# Antibody contacts on a TYRO3-like receptor

The target is a TYRO3-like receptor tyrosine kinase from the fish group Clupeocephala, and the sequence may represent a single domain. The binder is an antibody Fv.

Target: MEVSLCILLFLLHFNEGIHGVRFTKNPSNQTVTQGNMVRLGCAFEGLSEPEIIWMKDGEKLFSTDQMYITLDPHHWETFHSVKSVQQQDAGKYWCEVEYHGTIISSEPAWITVEGMSLKPKVH

Starting design: VH: EVQLVQSGAEVKKPGASVKVSCKASGYTFTDYNMHWVRQAPGQGLEWMGRIYPGNGDTNYAQKFQGRVTMTRDTSISTAYMELSRLRSDDTAVYYCARSPLKYWGQGTLVTVSS VL: QSVLTQPPSVSEAPRQRVTISCSGSSSLIGDGDVHWYQQLPGKAPKLLIYYDKRRAAGVSDRFSGSKSGTSASLAISGLQSEDEADYYCAAKDANLDVYVFGGGTKLTVL

The predicted pose of the binder on its target:
Amino acid sequence: MEVSLCILLFLLHFNEGIHGVRFTKNPSNQTVTQGNMVRLGCAFEGLSEPEIIWMKDGEKLFSTDQMYITLDPHHWETFHSVKSVQQQDAGKYWCEVEYHGTIISSEPAWITVEGMSLKPKVH
Amino acid sequence: EVQLVQSGAEVKKPGASVKVSCKASGYTFTDYNMHWVRQAPGQGLEWMGRIYPGNGDTNYAQKFQGRVTMTRDTSISTAYMELSRLRSDDTAVYYCARSPLKYWGQGTLVTVSS
Amino acid sequence: QSVLTQPPSVSEAPRQRVTISCSGSSSLIGDGDVHWYQQLPGKAPKLLIYYDKRRAAGVSDRFSGSKSGTSASLAISGLQSEDEADYYCAAKDANLDVYVFGGGTKLTVL
């Protein structure tokens, strides 16, 4: 019974954390022709000024675009843009937020790059 | 559980090549970069490069450009690092490590001696 | 050529606090992310701190990371004999797709 109370309090706190904070927008899969622009987006609710980071293939990305949504200070949207997609930009992308020592992740998305170098030019 | 199991120790002569393997398990091999890091006896860690197994894309440290080749075989979840034109100062333990460089193989000692 | 510089060694008495510095370029430390590793003799490196100050799972809160400008620091409080090890900083260059390790710092607990 003592263990049950501790477990219940933990589960209630864990539940509220999950329902109180979450990704509301996940990136979507994209197939992009080499040289074109691609833009991925995430949105997170439940924190003021969350540290949302973009991940690619298990590593943190640098130099992402950011957009701050001030009309709802607990709902933030961020983007990752690649202005001219190359083959090395293909891969698995997602967002992460650290909350009370736990990593909350968005759904992942894959960028697939179709290269113009793989197809002859129209004559 | 993530595991990286590397091939056994090797002894090579100067001028030869060595190819070290790293078999991955416990995760989707094609989703995460694989890094190679070496450590000469009594020396520090030295990053050599990485491969993305999903498409084979690589990036090498400048020092090893032209001598290192990183490949993978996705059918057996195995990454490879090949270092050519070996010299005595290439004697080191070679590690594979999965991004974000938290999971490391046990290391492979490569000894280059005449 | 990208370089992270650490002192070759530091020492401090048990139960005291020590800091290990790591300096580098703006693209490695200023704009990049710094990671810290512990390496016990004969073992593979163990991740302690990632993204400047996040503690890896299972790592004691005696370990903390910080960054200011182009200098990063690993702090270890309440020193214990099992903290004797080599410590490495590492960074991924913000502009290049490369990693760099510092030269390592040998910690002695006297």
């Amino acid at each position: 019974m003592e263990v049950s109370l501790c477990i219940l309090l933990f589960l209630l706190h864990f539940n509220e954390g999950i329902h109180g904070v979450r990704f509301t927008k996940n990136p979507s899969n994209q197939t992009v022709t080499q040289g074109n622009m691609v833009r991925l987006g995430c949105a997170f609710e439940g924190l003021s000024e969350p540290e949302i980071i973009w991940m690619k293939d298990g590593e943190k990305l640098f130099s992402t675009d950011q957009m701050y949504i001030t009309l709802d200070p607990h709902h933030w949207e961020t983007f990752h843009s690649v202005k001219s997609v190359q083959q090395q930009d293909a891969g698995k992308y997602w967002c992460e937020v650290e909350y009370h020592g736990t990593i909350i992740s968005s759904e992942p998305a894959w960028i697939t790059v179709e290269g113009m170098s793989l197809k002859p030019k129209v004559h | 559980e993530v595991q990286l199991v590397q091939s056994g120790a090797e002894v090579k002569k100067p001028g030869a090549s060595v190819k070290v393997s790293c078999k991955a398990s416990g995760y989707t091999f094609t989703d995460y970069n694989m890094h190679w890091v070496r450590q000469a006896p009594g020396q520090g860690l030295e990053w050599m490069g990485r491969i993305y197994p999903g498409n084979g894309d690589t990036n090498y440290a400048q020092k090893f450009q032209g001598r290192v080749t990183m490949t993978r075989d996705t059918s057996i979840s195995t990454a490879y690092m090949e270092l050519s034109r070996l010299r005595s100062d290439d004697t080191a333990v070679y590690y594979c490590a999965r991004s974000p460089l938290k999971y490391w193989g046990q290391g492979t000692l490569v000894t280059v001696s005449s | 050529q990208s370089v992270l510089t650490q002192p070759p060694s530091v020492s401090e008495a048990p139960r005291q606090r020590v800091t290990i510095s790591c300096s580098g370029s703006s693209s490695l430390i200023g704009d990049g992310d710094v990671h810290w590793y512990q390496q016990l003799p004969g073992k593979a490196p163990k991740l302690l701190i990632y993204y400047d100050k996040r503690r890896a799972a299972g790592v004691s809160d005696r370990f903390s990371g910080s960054k200011s400008g182009t200098s990063a620091s690993l702090a270890i409080s309440g020193l214990q004999s099992e903290d004797e090890a080599d410590y490495y900083c590492a960074a991924k260059d913000a502009n290049l797709d490369v990693y760099v390790f510092g030269g390592g710092t040998k910690l002695t607990v006297l």

The site includes a loop carrying Asp57, Gly58, Glu59, Lys60 and Phe62, strand residues such as Lys92 and Glu98, and the helical Gln87 and Gln88. Binder residues take the prefix H: (heavy chain) or L: (light chain), target residues take none, and numbering is sequential along each chain. All structures and binding effects here are computed, and none is measured. Each variant is built on the running best and compared with it.

## The target loop from Asp57 to Phe62

The L:A94S variant looks like a wash in the prediction and is set aside. In CDR-L3, serine rests against Phe62 where alanine only grazes it, but the closer contact brings no evident gain.

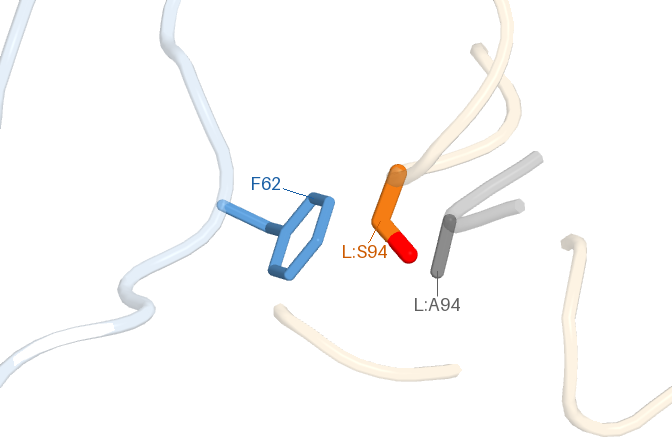
L:A94S beside Phe62, with the old side chain gray, the new one orange and target residues blue, as in all close-ups. Only one of the repeated predictions is pictured each time, with dashes for its possible hydrogen bonds; the text goes by what most predictions agree on, which may be fewer bonds.

H:N33G/H:D57N yields a binder predicted to grip less firmly, and it is dropped. In the running best, H:Asn33 of CDR-H1 hydrogen-bonds to Glu59 and, backbone to backbone, to Asp57, while H:Asp57 of CDR-H2 lies against Gln88. The variant has no reliable pose. Glycine may loosen CDR-H1, but the two effects cannot be separated here.

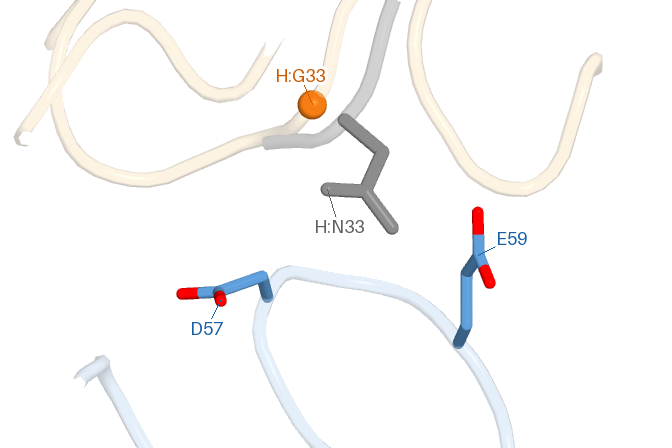
H:N33G with target Asp57 and Glu59.

For predicted binding, H:S99A is beneficial and becomes the running best. This CDR-H3 position gives up a hydrogen bond to the Asp57 backbone but still packs against Gly58 and Glu59. The serine hydroxyl may not repay the cost of shedding its water, whereas alanine fits without that cost.

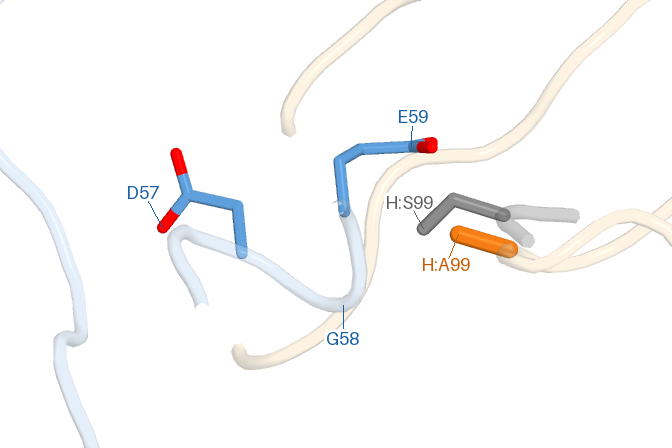
H:S99A with target Asp57, Gly58 and Glu59.

L:Y51L/L:K92Q looks like a step backward in the model and is not kept. L:Tyr51 of CDR-L2 touches Ile53 and Lys60, while leucine reaches only Lys60. In CDR-L3, glutamine preserves the contact of L:Lys92 with Phe62 but removes a positive charge near Glu59. Either loss could outweigh the packing that H:Asn33 gains on Glu59.

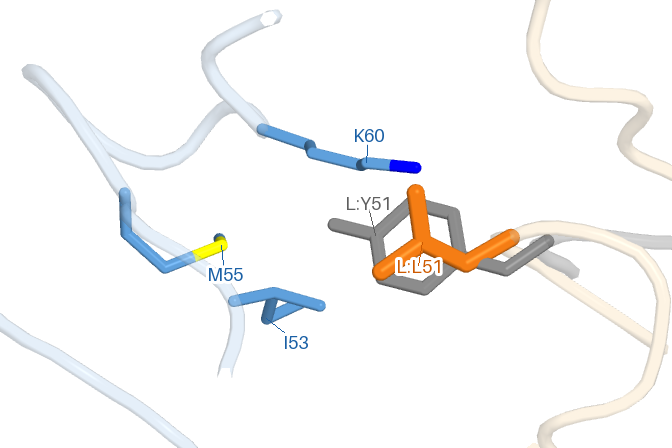
L:Y51L with target Ile53, Met55 and Lys60.

H:Y32L/L:Y99W gives a firmer predicted grip, and both changes are carried forward. H:Tyr32 lies against Gly58 and Trp94, whereas leucine only brushes these and Asp57. In CDR-L3, tryptophan retains the tyrosine's hydrogen bond to Glu59, though not its packing in this model. H:Asn33 gains packing on Glu59, and L:Asp97 comes close to that like charge. These contacts do not explain the gain, and neither change can be credited alone.

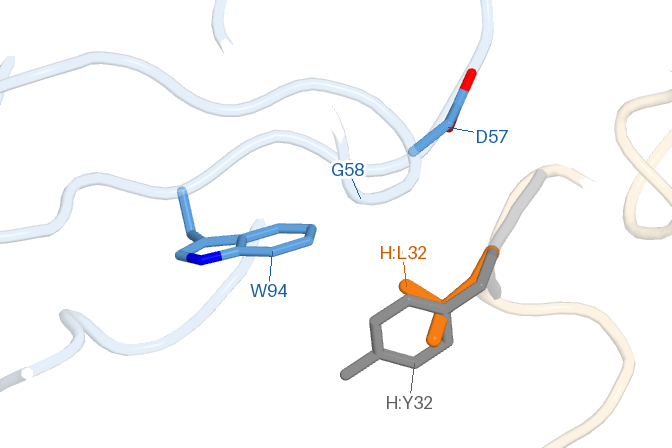
H:Y32L with target Asp57, Gly58 and Trp94.

## The side bearing Gln87 and Lys92

H:D31E/H:N55R is strongly detrimental to predicted binding and is discarded. H:Asp31 of CDR-H1 packs against Lys92 and forms a salt bridge with it, while H:Asn55 of CDR-H2 scarcely reaches Ala90. The variant cannot be placed with confidence. The longer glutamate may misalign the bridge, or the bulky arginine may be unwelcome near Lys92.

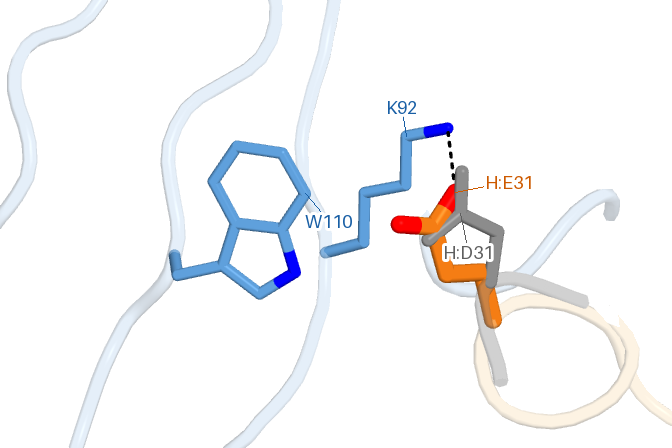
H:D31E with target Lys92 and Trp110.

H:D57N alone looks like an improvement in the prediction and becomes the running best. Packing against Gln88 gives way to a hydrogen bond with the Gln87 backbone. An amide can donate to a backbone carbonyl, which a charged aspartate cannot. This points to H:N33G as the liability in the earlier pair, although the background has since changed.

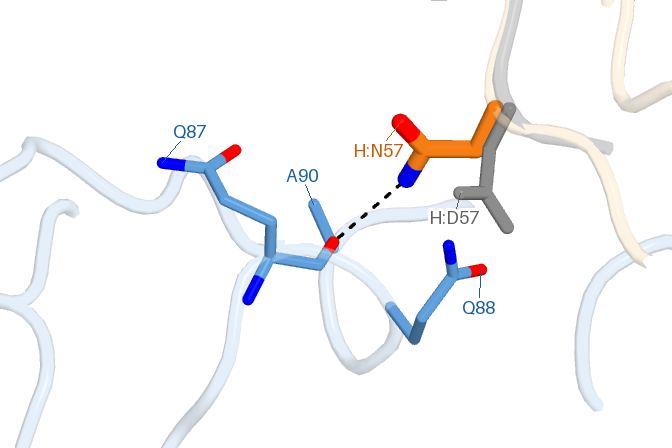
H:D57N with target Gln87, Gln88 and Ala90.

H:D31Q/L:K92Q is predicted to hold the target far less firmly and is dropped. It neutralizes the binder's side of the salt bridges from H:Asp31 to Lys92 and from L:Lys92 to Glu59. No dependable pose emerges, plausibly because both chains lose a charged anchor at once.

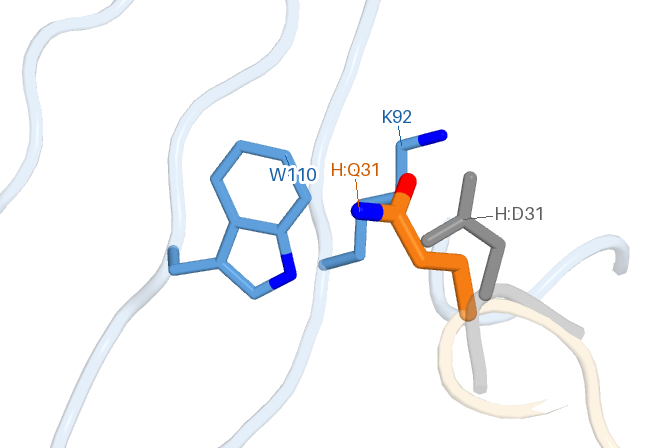
H:D31Q, laid onto the earlier design's pose, with target Lys92 and Trp110.

## Around Glu59 and Phe62

In terms of modelled binding, L:K92N is detrimental, so the lysine stays. Asparagine still contacts Phe62 but cannot form the salt bridge with Glu59. This single change suggests that the charge matters beyond the packing.

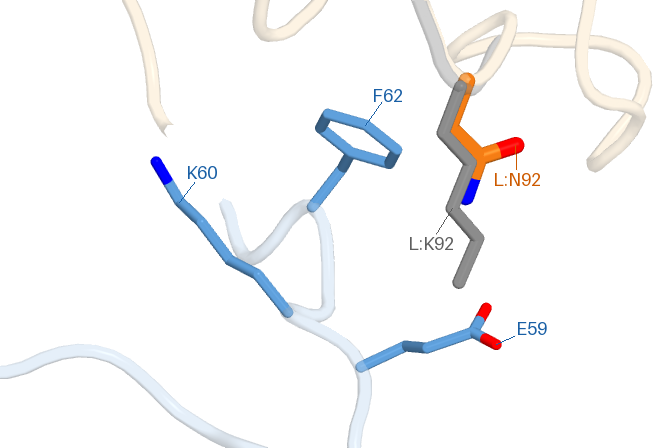
L:K92N with target Glu59, Lys60 and Phe62.

H:H35R looks like a setback in the model and is not adopted. In CDR-H1, the histidine's hydrogen bond to Glu59 becomes a salt bridge, which would ordinarily seem favorable. Arginine may be too large for a space where other side chains already converge on Glu59.

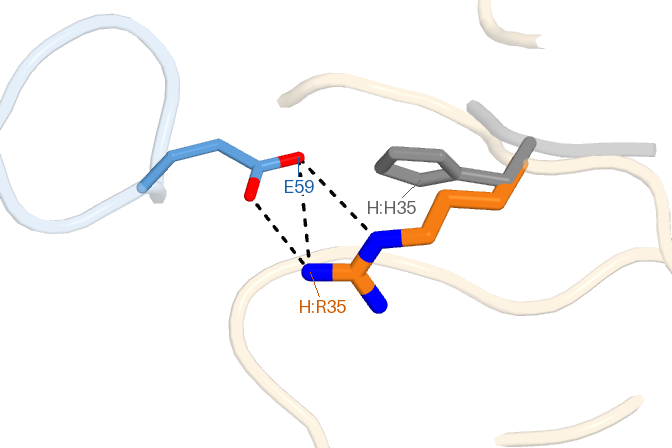
H:H35R with target Glu59.

L:D31N/L:A94G yields about the same predicted grip, leaving the running best unchanged. L:Asp31 of CDR-L1 skims Phe62, as does its replacement, while glycine loses most of the contact that L:Ala94 now makes with the ring. This edge of the interface appears tolerant of small changes.

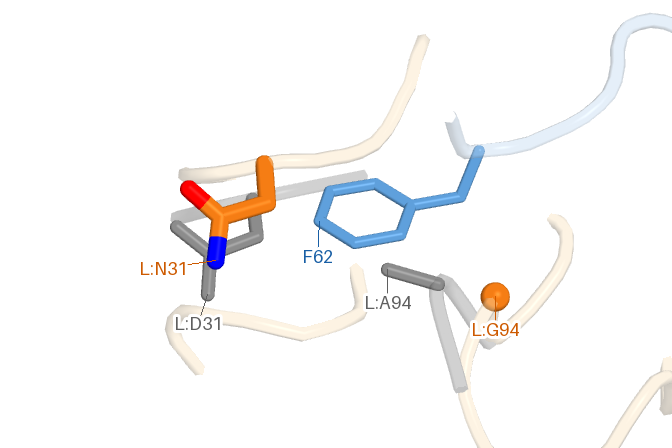
L:A94G and L:D31N with target Phe62.

## Heavy-chain contacts with Asp57 and its surroundings

For computed binding, H:D31S/H:Y52L is highly detrimental and is discarded. Serine cannot maintain the salt bridge to Lys92, and leucine lacks the flat ring that H:Tyr52 of CDR-H2 lays against Asp57 and Gly91. The pose becomes uncertain, and either loss could be responsible.

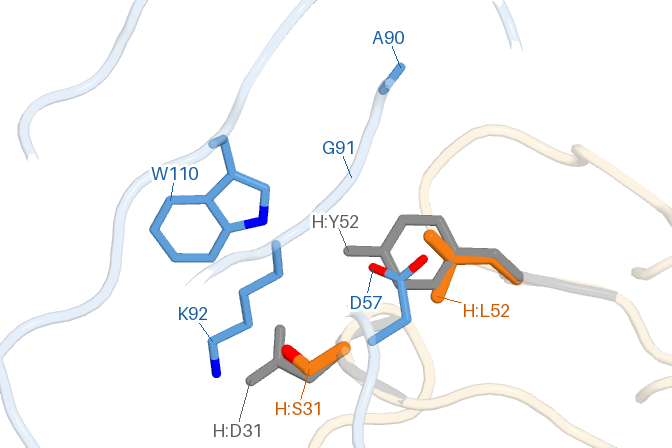
H:D31S/H:Y52L, laid onto the earlier design's pose, with target Asp57, Ala90, Gly91, Lys92 and Trp110.

H:Y52K/L:A94D looks like a large step backward in the prediction and is dropped. A flexible cation replaces the ring covering Asp57 and Gly91, and a carboxylate replaces the methyl group against Phe62. Both could be costly to bury, but without a trustworthy pose this remains an inference.

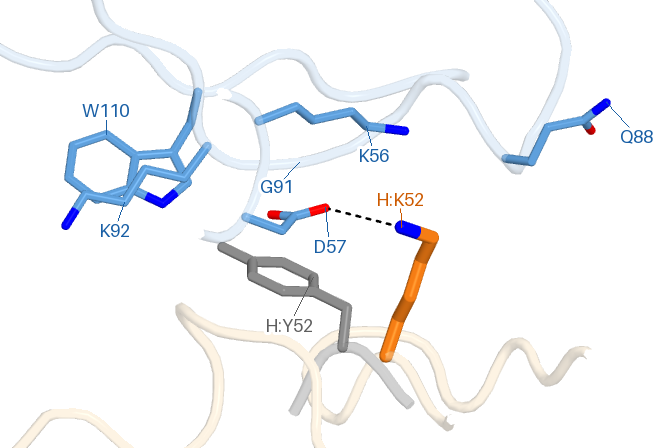
H:Y52K with target Lys56, Asp57, Gln88, Gly91, Lys92 and Trp110.

H:N33Y/L:K92Y gives a much weaker predicted grip and is not retained. It removes the H:Asn33 amide and the L:Lys92 charge, both partners of Glu59. No pose is well supported. The large rings may also crowd the loop and disrupt the backbone hydrogen bond to Asp57.

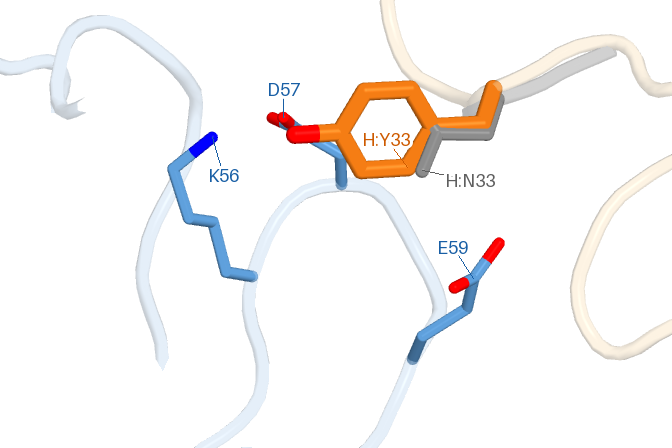
H:N33Y, laid onto the earlier design's pose, with target Lys56, Asp57 and Glu59.

## Light-chain contacts with Glu98 and Glu59

As far as predicted binding goes, L:R54I is strongly detrimental, so the arginine stays. L:Arg54 of CDR-L2 packs against Glu98 and forms a salt bridge with it, whereas isoleucine makes no persistent target contact. L:Lys92 also loses its packing on Phe62, suggesting that the arginine helps position the light chain as a whole.

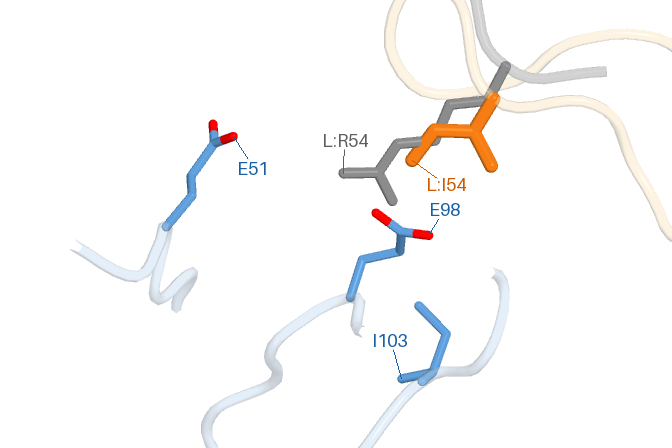
L:R54I with target Glu51, Glu98 and Ile103.

H:H35L/L:K92R looks like a step backward in the model and is set aside. Arginine keeps the Glu59 salt bridge and Phe62 contact, adding packing on Glu59 and a hydrogen bond to the Lys60 backbone. Leucine, however, loses the histidine's hydrogen bond to Glu59, and L:Trp99 loses the packing it makes there in the running best. These losses may outweigh the gains, though the arginine is not tested alone.

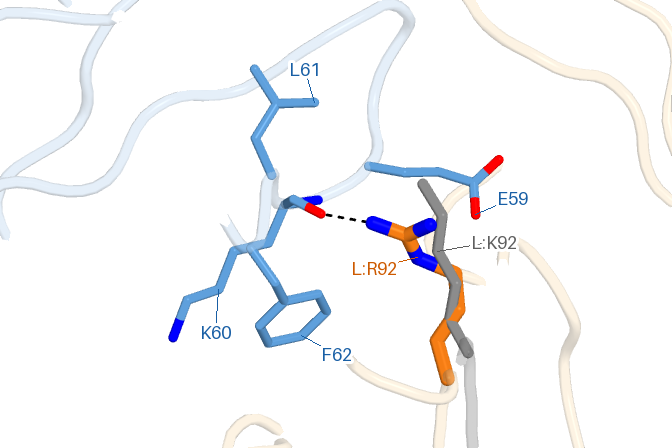
L:K92R with target Glu59, Lys60, Leu61 and Phe62.

## The complete interface

The best design overall carries H:Y32L/H:D57N/H:S99A/L:Y99W. It is predicted to bind far better than the start, and its interface is modelled with confidence.

Final design: VH: EVQLVQSGAEVKKPGASVKVSCKASGYTFTDLNMHWVRQAPGQGLEWMGRIYPGNGNTNYAQKFQGRVTMTRDTSISTAYMELSRLRSDDTAVYYCARAPLKYWGQGTLVTVSS VL: QSVLTQPPSVSEAPRQRVTISCSGSSSLIGDGDVHWYQQLPGKAPKLLIYYDKRRAAGVSDRFSGSKSGTSASLAISGLQSEDEADYYCAAKDANLDVWVFGGGTKLTVL

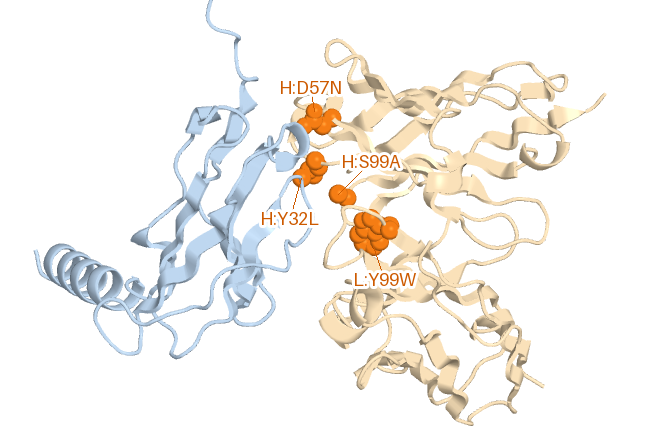
The final complex, with the target pale blue, the binder pale orange and side chains that differ from the start shown as orange spheres.

The predictions favor a binder that surrounds Glu59 with well-fitted polar partners: H:Asn33, H:His35, L:Trp99 and a positive charge at L:92. Around this center, they favor the long cation L:Arg54 facing Glu98, a small nonpolar side chain at H:99 and a neutral amide at H:57. The short acid H:Asp31 against Lys92 and the ring of H:Tyr52 over Asp57 and Gly91 also appear worth keeping, although both are changed only in pairs. L:Asp33 and L:Tyr51 complete the contact with Lys60, and L:94 tolerates alanine, serine or glycine.

The predictions disfavor removing the salt bridges to Glu59, Glu98 or Lys92, and forcing bulkier residues into H:33 or H:35. Around the target's loop, they appear to reward fit more than an added charge pair or hydrogen bond.